Designing a minibinder for a Roseobacter DUF2218 protein

Our target is a DUF2218 domain-containing protein from Roseobacter.

The target sequence: MDMSKLTGTFATPFAAKYMTQLCKHWAHKGAAEWTDTAGSVTLPFGHLSFQATEDRLMATVTLAEGSDATTAKEVMDSHLQRFAFREGFEQMQWADTG

The starting binder: MSPEEALELEDRFVERMVDDIDREVRRRPGASPREVVEIARRIYEEYKKSGGLRGHGEEIEDQLRDAYEAGNFPPEQMIRNLRGITSSY

The predicted pose of the binder on its target:
Amino acid sequence: MDMSKLTGTFATPFAAKYMTQLCKHWAHKGAAEWTDTAGSVTLPFGHLSFQATEDRLMATVTLAEGSDATTAKEVMDSHLQRFAFREGFEQMQWADTG
Amino acid sequence: MSPEEALELEDRFVERMVDDIDREVRRRPGASPREVVEIARRIYEEYKKSGGLRGHGEEIEDQLRDAYEAGNFPPEQMIRNLRGITSSY
Repeated sequence: MDMSKLTGTFATPFAAKYMTQLCKHWAHKGAAEWTDTAGSVTLPFGHLSFQATEDRLMATVTLAEGSDATTAKEVMDSHLQRFAFREGFEQMQWADTG
Repeated sequence: MSPEEALELEDRFVERMVDDIDREVRRRPGASPREVVEIARRIYEEYKKSGGLRGHGEEIEDQLRDAYEAGNFPPEQMIRNLRGITSSY
């Protein structure tokens, strides 16, 4: 099973808002960069790449060596639960090979 | 003081603020969601005057605004959201 890359999606009209909140939050913790439509964050467990469209937020996680995919999914989902609480968000639709 | 120690002090300051908010909200179990946000905002303003929230102020304000606009959330949700500000990730 190749665990190096995960993709999560979240259908929402507020994708850019949530991406910006994620990137701003993580800018206090480490390296983060973003535009109106894309973001990039480096964390100890991996690299996160975001794309925000008018109706969707996509997150691509490239796992660091030895890191656990379940942990990465939980970090992403728990942060979006905070920012997207008005929509009752629980988890992204995750797709990984395996 | 190292940069890491300064961040830890700031995090503890925010956590103390959230503890104060949680305590006040628990004392008013009949408060509406917007009244809960108003309690939180008042306590936040006291902490803001001390200067200890420099790095976290924007995120706190954003979360309080989102909670106010939501209008029908459980008060525990606001507290959980605020505690997430100082999470390790």

Every structure and effect we discuss is computed, and none is measured in an experiment.

We begin with two mutations in the binder's fourth helix, G to L at position 84 and I to Y at position 85. G84 grazes target H25 and R82, while I85 makes a backbone hydrogen bond to target K29. Predicted binding is much weaker, so the starting sequence remains our working design. L84 now rests against R82 and Y85 against H25, but the K29 bond disappears. Crowding is plausible, though we cannot separate the two mutations.

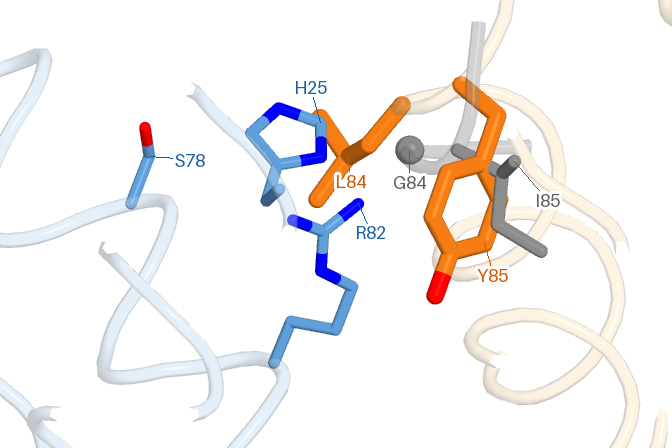
G to L at position 84 and I to Y at position 85, with old side chains gray, new ones orange, and target H25, S78 and R82 blue. Only one of the repeated predictions is pictured each time, with dashes for its possible hydrogen bonds; the discussion ignores those that don't recur across predictions.

At the binder's tail, we try Y to F at position 89. Y89 lies against target P44, F45 and V75, with backbone hydrogen bonds to H25 and H79. This variant is predicted to bind more weakly. Phenylalanine keeps those bonds but loses F45, so the hydroxyl may help seat the ring.

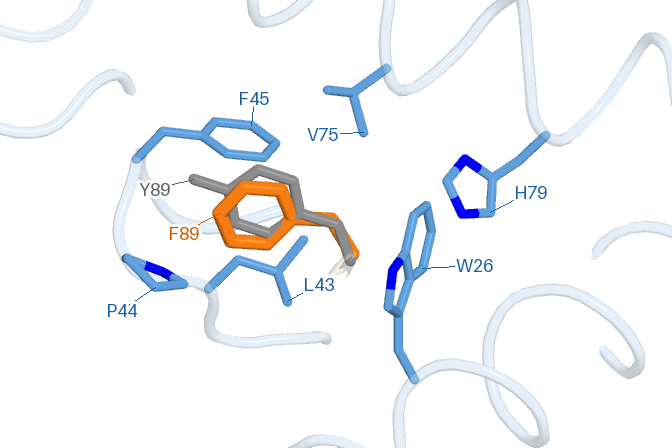
Y to F at position 89, near target P44, F45, V75 and H79.

Next come two loop mutations, G to F at position 55 and S to P at position 88. G55 makes a backbone hydrogen bond to target H28, and S88 brushes target K29. Predicted binding is stronger, and both enter the working design. F55 keeps the bond and adds packing against H28, while P88 stays peripheral. Ring contact or a stiffer tail could help, but neither is tested alone.

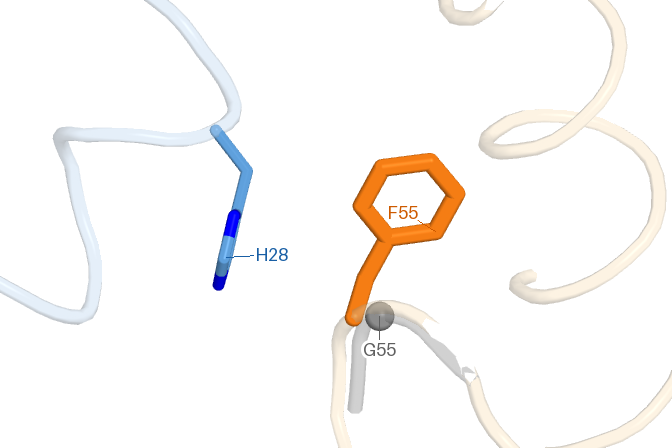
G to F at position 55, beside target H28.

Now consider N to Q at position 81, in the fourth helix. Binder N81 leans on target R82 and makes a backbone hydrogen bond to it. The variant is predicted to bind far more weakly. Glutamine still touches R82 and bonds to its backbone, but binder E59 and A70 lose their packing against target F83 and F85, respectively. The extra length may displace the neighboring helix.

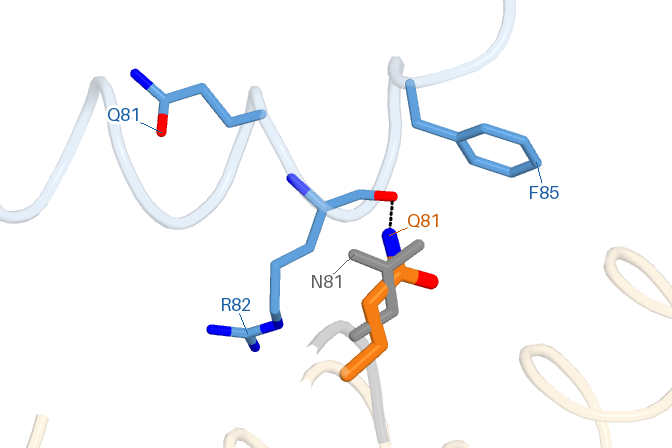
N to Q at position 81, with target Q81, R82 and F85.

In the third helix, Q to R at position 63 replaces a residue that hardly reaches target R82 and F83. Here predicted binding is much weaker. R63 meets F83, but binder E59 loses both F83 and its salt bridge to R82. Added positive charge probably sits poorly beside that target arginine.

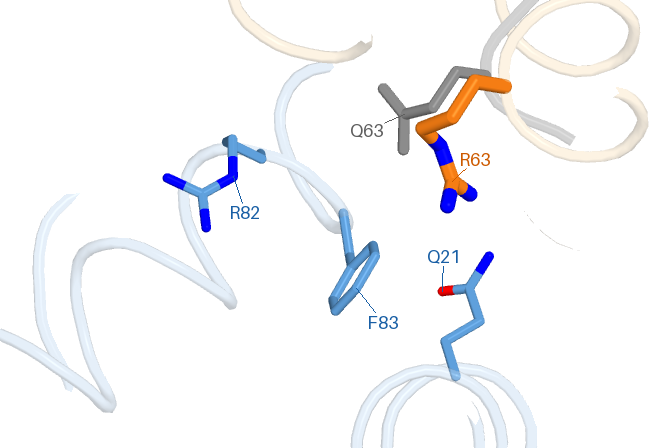
Q to R at position 63, with target Q21, R82 and F83.

We then pair F to Y at position 55 with D to L at position 62. F55 rests on target H28, and D62, in the third helix, skims target Q21. The pair is predicted to bind more weakly. Y55 preserves the H28 contacts and L62 packs against Q21. Losing an acid near a basic surface could matter, though either mutation may be responsible.

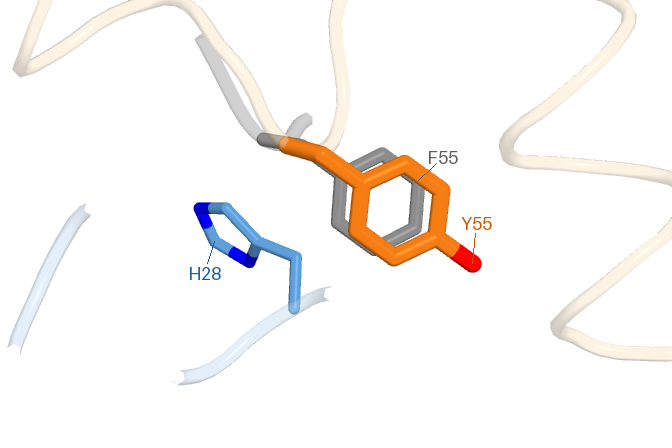
F to Y at position 55, beside target H28.

What about G to Q at position 84, where glycine only grazes target H25 and R82? Predicted binding is weaker. Glutamine hydrogen-bonds to target S78 and R82 and touches H79, yet binder D66 loses its salt bridge to target K17. As with leucine, a side chain here may shift the binder at the expense of other contacts.

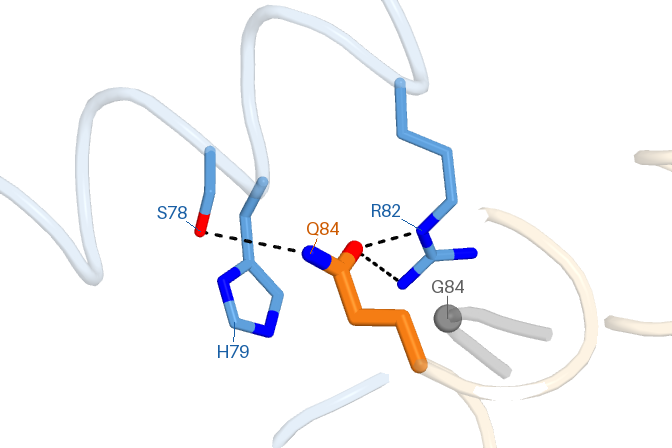
G to Q at position 84, with target S78, H79 and R82.

Back in the tail, we have S to D at position 87. Serine makes a backbone hydrogen bond to target K29. This variant is predicted to bind more tightly and becomes the working design. Aspartate retains that bond and adds a salt bridge to target R82, which likely outweighs a lost backbone bond between binder Y89 and target H25.

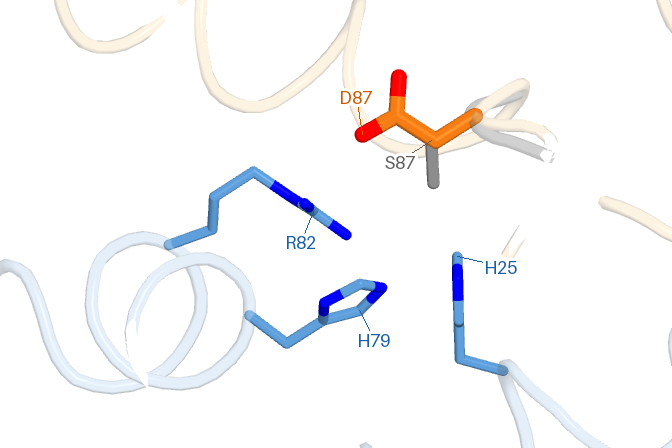
S to D at position 87, with target H25, H79 and R82.

With N to E at position 81, we revisit the asparagine lying against target R82. The result is weaker predicted binding. Glutamate touches R82 without forming a salt bridge, and binder E69 loses its bridge to target R86. Again, a longer side chain seems to disturb its neighbors, despite the complementary charge.

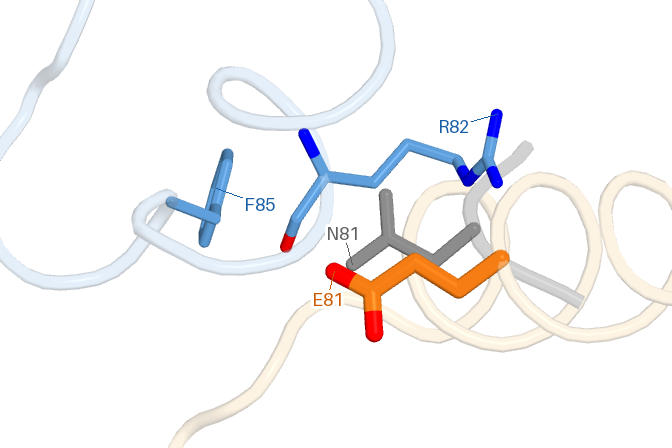
N to E at position 81, near target R82 and F85.

One helical turn along is I to N at position 85, where isoleucine has a backbone hydrogen bond to target K29. We get weaker predicted binding. The bond survives, so direct contacts offer little explanation. Contacts with target F83, F85 and R86 rearrange, suggesting that isoleucine helps hold the binder's shape.

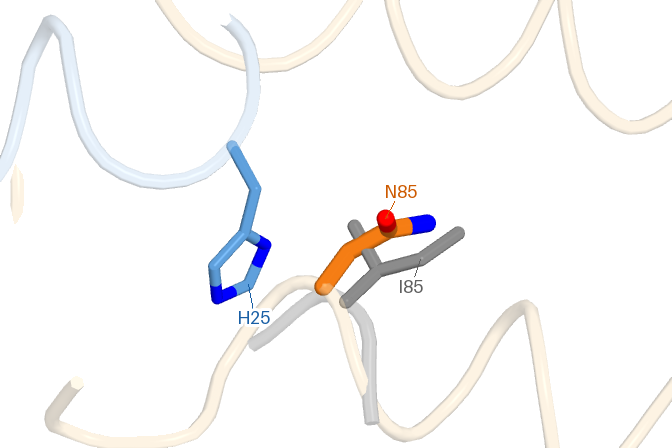
I to N at position 85, beside target H25.

Now take E to R at position 58, in the third helix. E58 lies along target K24 and forms a salt bridge with it. The variant is predicted to bind much more weakly. Arginine finds no stable partner on the target, so the charge reversal probably removes an important attraction.

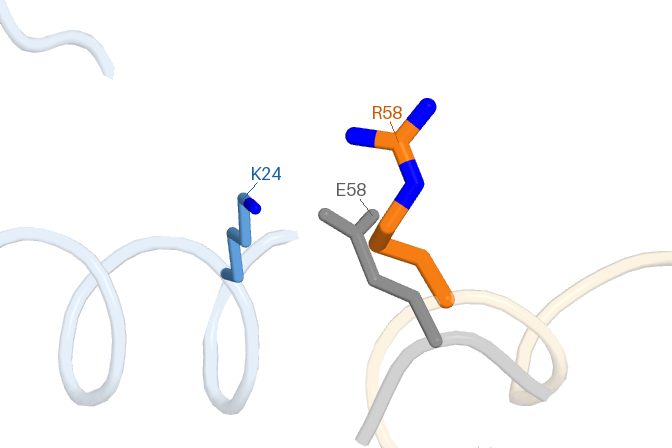
E to R at position 58, beside target K24.

Farther along that helix comes A to F at position 67. Alanine scarcely reaches target F85. Predicted binding is stronger, and we carry this mutation forward. The new ring packs against F85, likely burying more hydrophobic surface, and binder D62 gains a salt bridge to target K24.

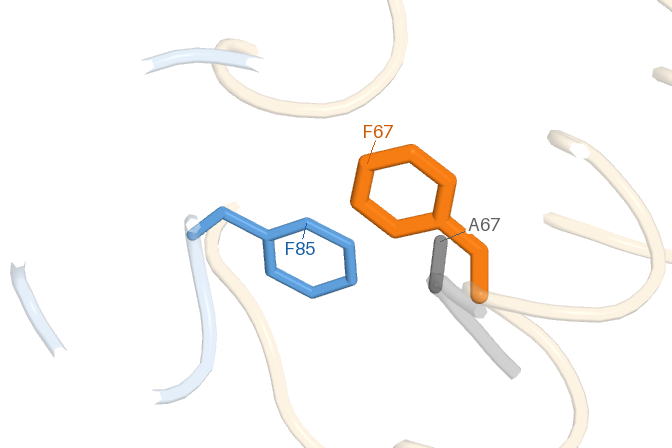
A to F at position 67, beside target F85.

We next combine E to R at position 58 with E to K at position 69. These glutamates form salt bridges with target K24 and R86, respectively. This combination is predicted to bind more weakly than the working design. R58 puts positive charge near K24, and K69 makes little contact with R86, consistent with this surface preferring acidic partners.

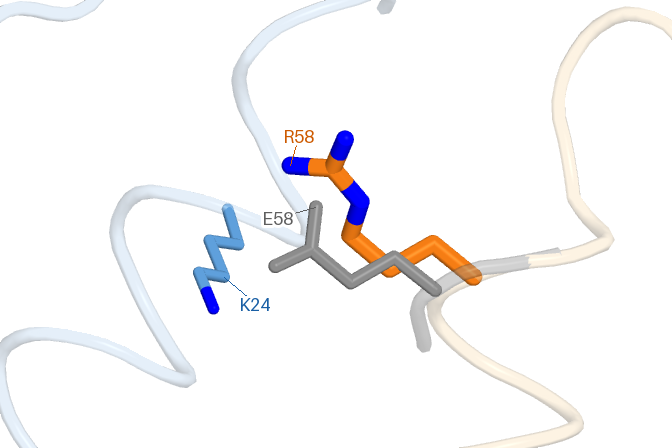
E to R at position 58, with target K24.

Suppose we instead make E to Q at position 69, neutralizing the third-helix residue that pairs with target R86. Predicted binding is essentially unchanged, and we keep E69. Glutamine hydrogen-bonds to R86, so a neutral polar contact apparently suffices.

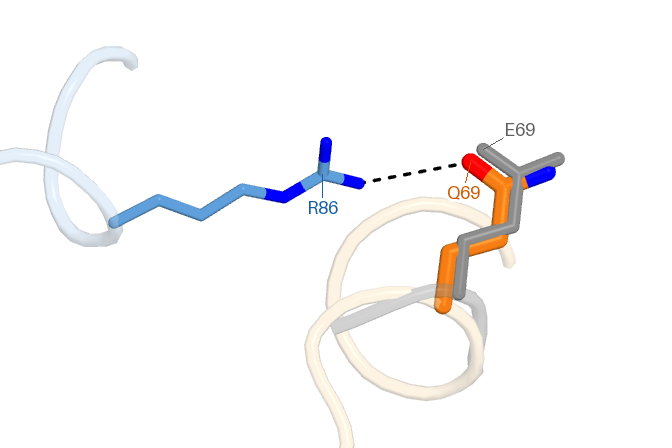
E to Q at position 69, beside target R86.

Nearby, F to L at position 67 replaces the ring resting on target F85. The variant is predicted to bind about as tightly, and F67 stays. Leucine also packs against F85, suggesting that hydrophobic bulk matters more here than aromaticity.

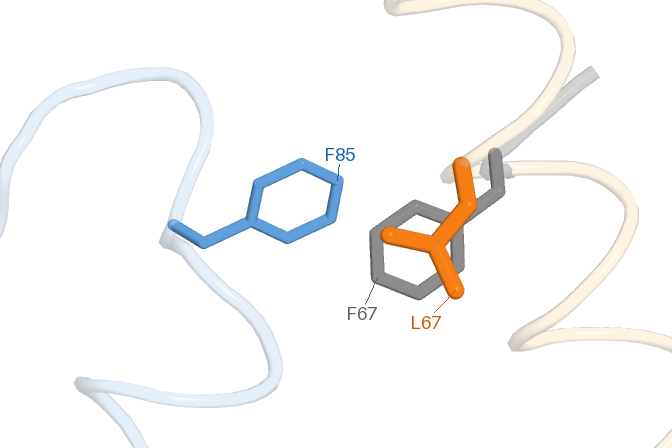
F to L at position 67, beside target F85.

Then we try N to Y at position 81. In the working design, asparagine touches target R82 and hydrogen-bonds to its backbone. Predicted binding comes out weaker. Tyrosine spreads across target Q81, R82 and F85 but loses that bond, while binder D62 and D66 lose salt bridges. All three replacements are larger than asparagine, which points to limited room.

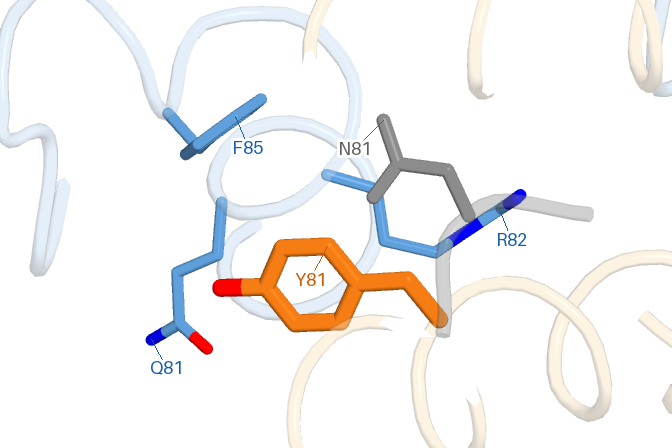
N to Y at position 81, with target Q81, R82 and F85.

In the third helix, D to W at position 66 replaces a residue with a salt bridge to target K17, a hydrogen bond to Q21 and a backbone bond to R86. This variant is predicted to bind more weakly. Tryptophan merely lies against K17 and Q21, apparently a poor exchange for those polar interactions.

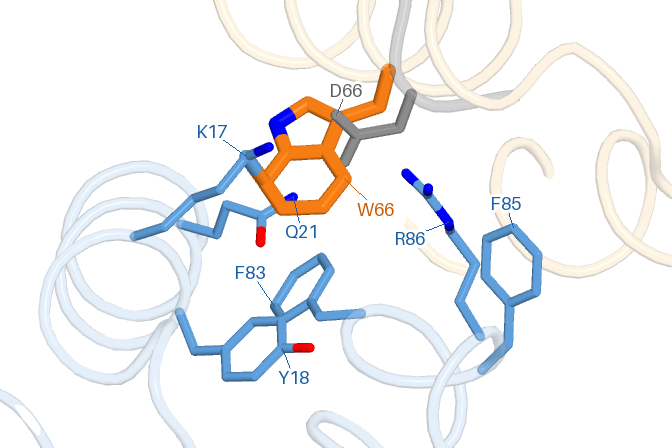
D to W at position 66, among target residues including K17, Q21 and R86.

Consider E to F at position 59, on the same helix, where glutamate touches and hydrogen-bonds to target H25. Predicted binding holds steady, and E59 remains. Phenylalanine contacts target K24, H25 and F83, so broader packing may offset the missing hydrogen bond.

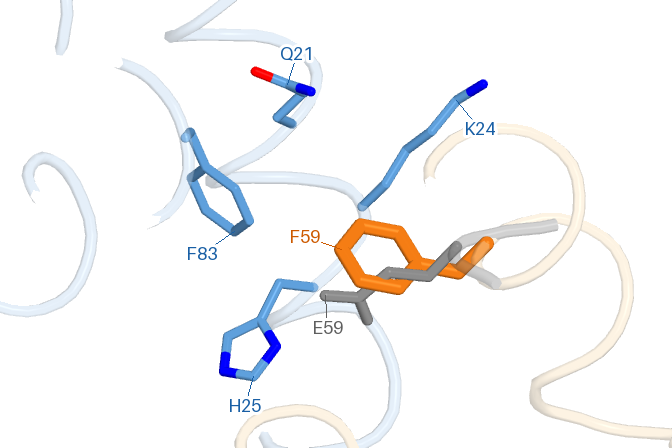
E to F at position 59, with target Q21, K24, H25 and F83.

Another variant joins F to M at position 67 with I to T at position 85. Binder F67 rests on target F85, and binder I85 has its backbone bond to target K29. Together they give weaker predicted binding. Both contacts persist, leaving the result unexplained, although every variant replacing I85 has lost ground.

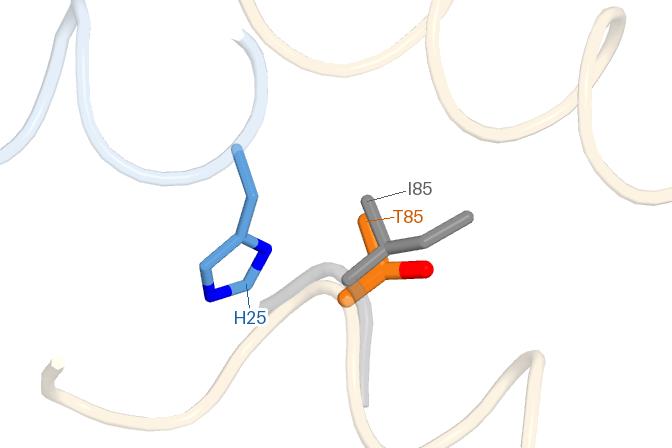
I to T at position 85, beside target H25.

The best design overall therefore carries G to F at position 55, A to F at position 67, S to D at position 87 and S to P at position 88. It is predicted to bind much more tightly than the starting binder, and its interface is modelled with confidence.

Its sequence: MSPEEALELEDRFVERMVDDIDREVRRRPGASPREVVEIARRIYEEYKKSGGLRFHGEEIEDQLRDFYEAGNFPPEQMIRNLRGITDPY

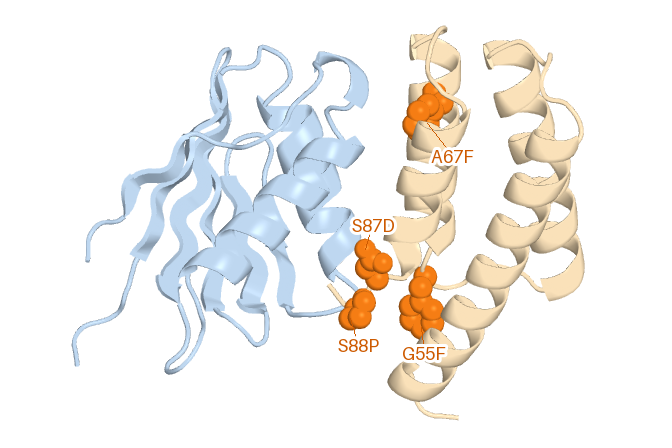
The final complex, with the target pale blue, the binder pale orange and the mutated side chains as orange spheres.

So what does this target want? The predictions favor acidic binder residues facing its positive charges: E58 at target K24, D66 at target K17 and D87 at target R82. They also favor a large hydrophobic residue, F or L, at position 67 against target F85. Binder F55 against target H28 is favored in combination with P88, and tyrosine is preferred to phenylalanine at position 89. There is some freedom at binder position 69, which accepts E or Q, and at position 59, which accepts E or F.

In the binder's fourth helix, the predictions favor keeping N81, G84 and I85. They argue against larger side chains at positions 81 and 84, positive charge at positions 58 and 63, and trading the polar bonds of D66 for bulk.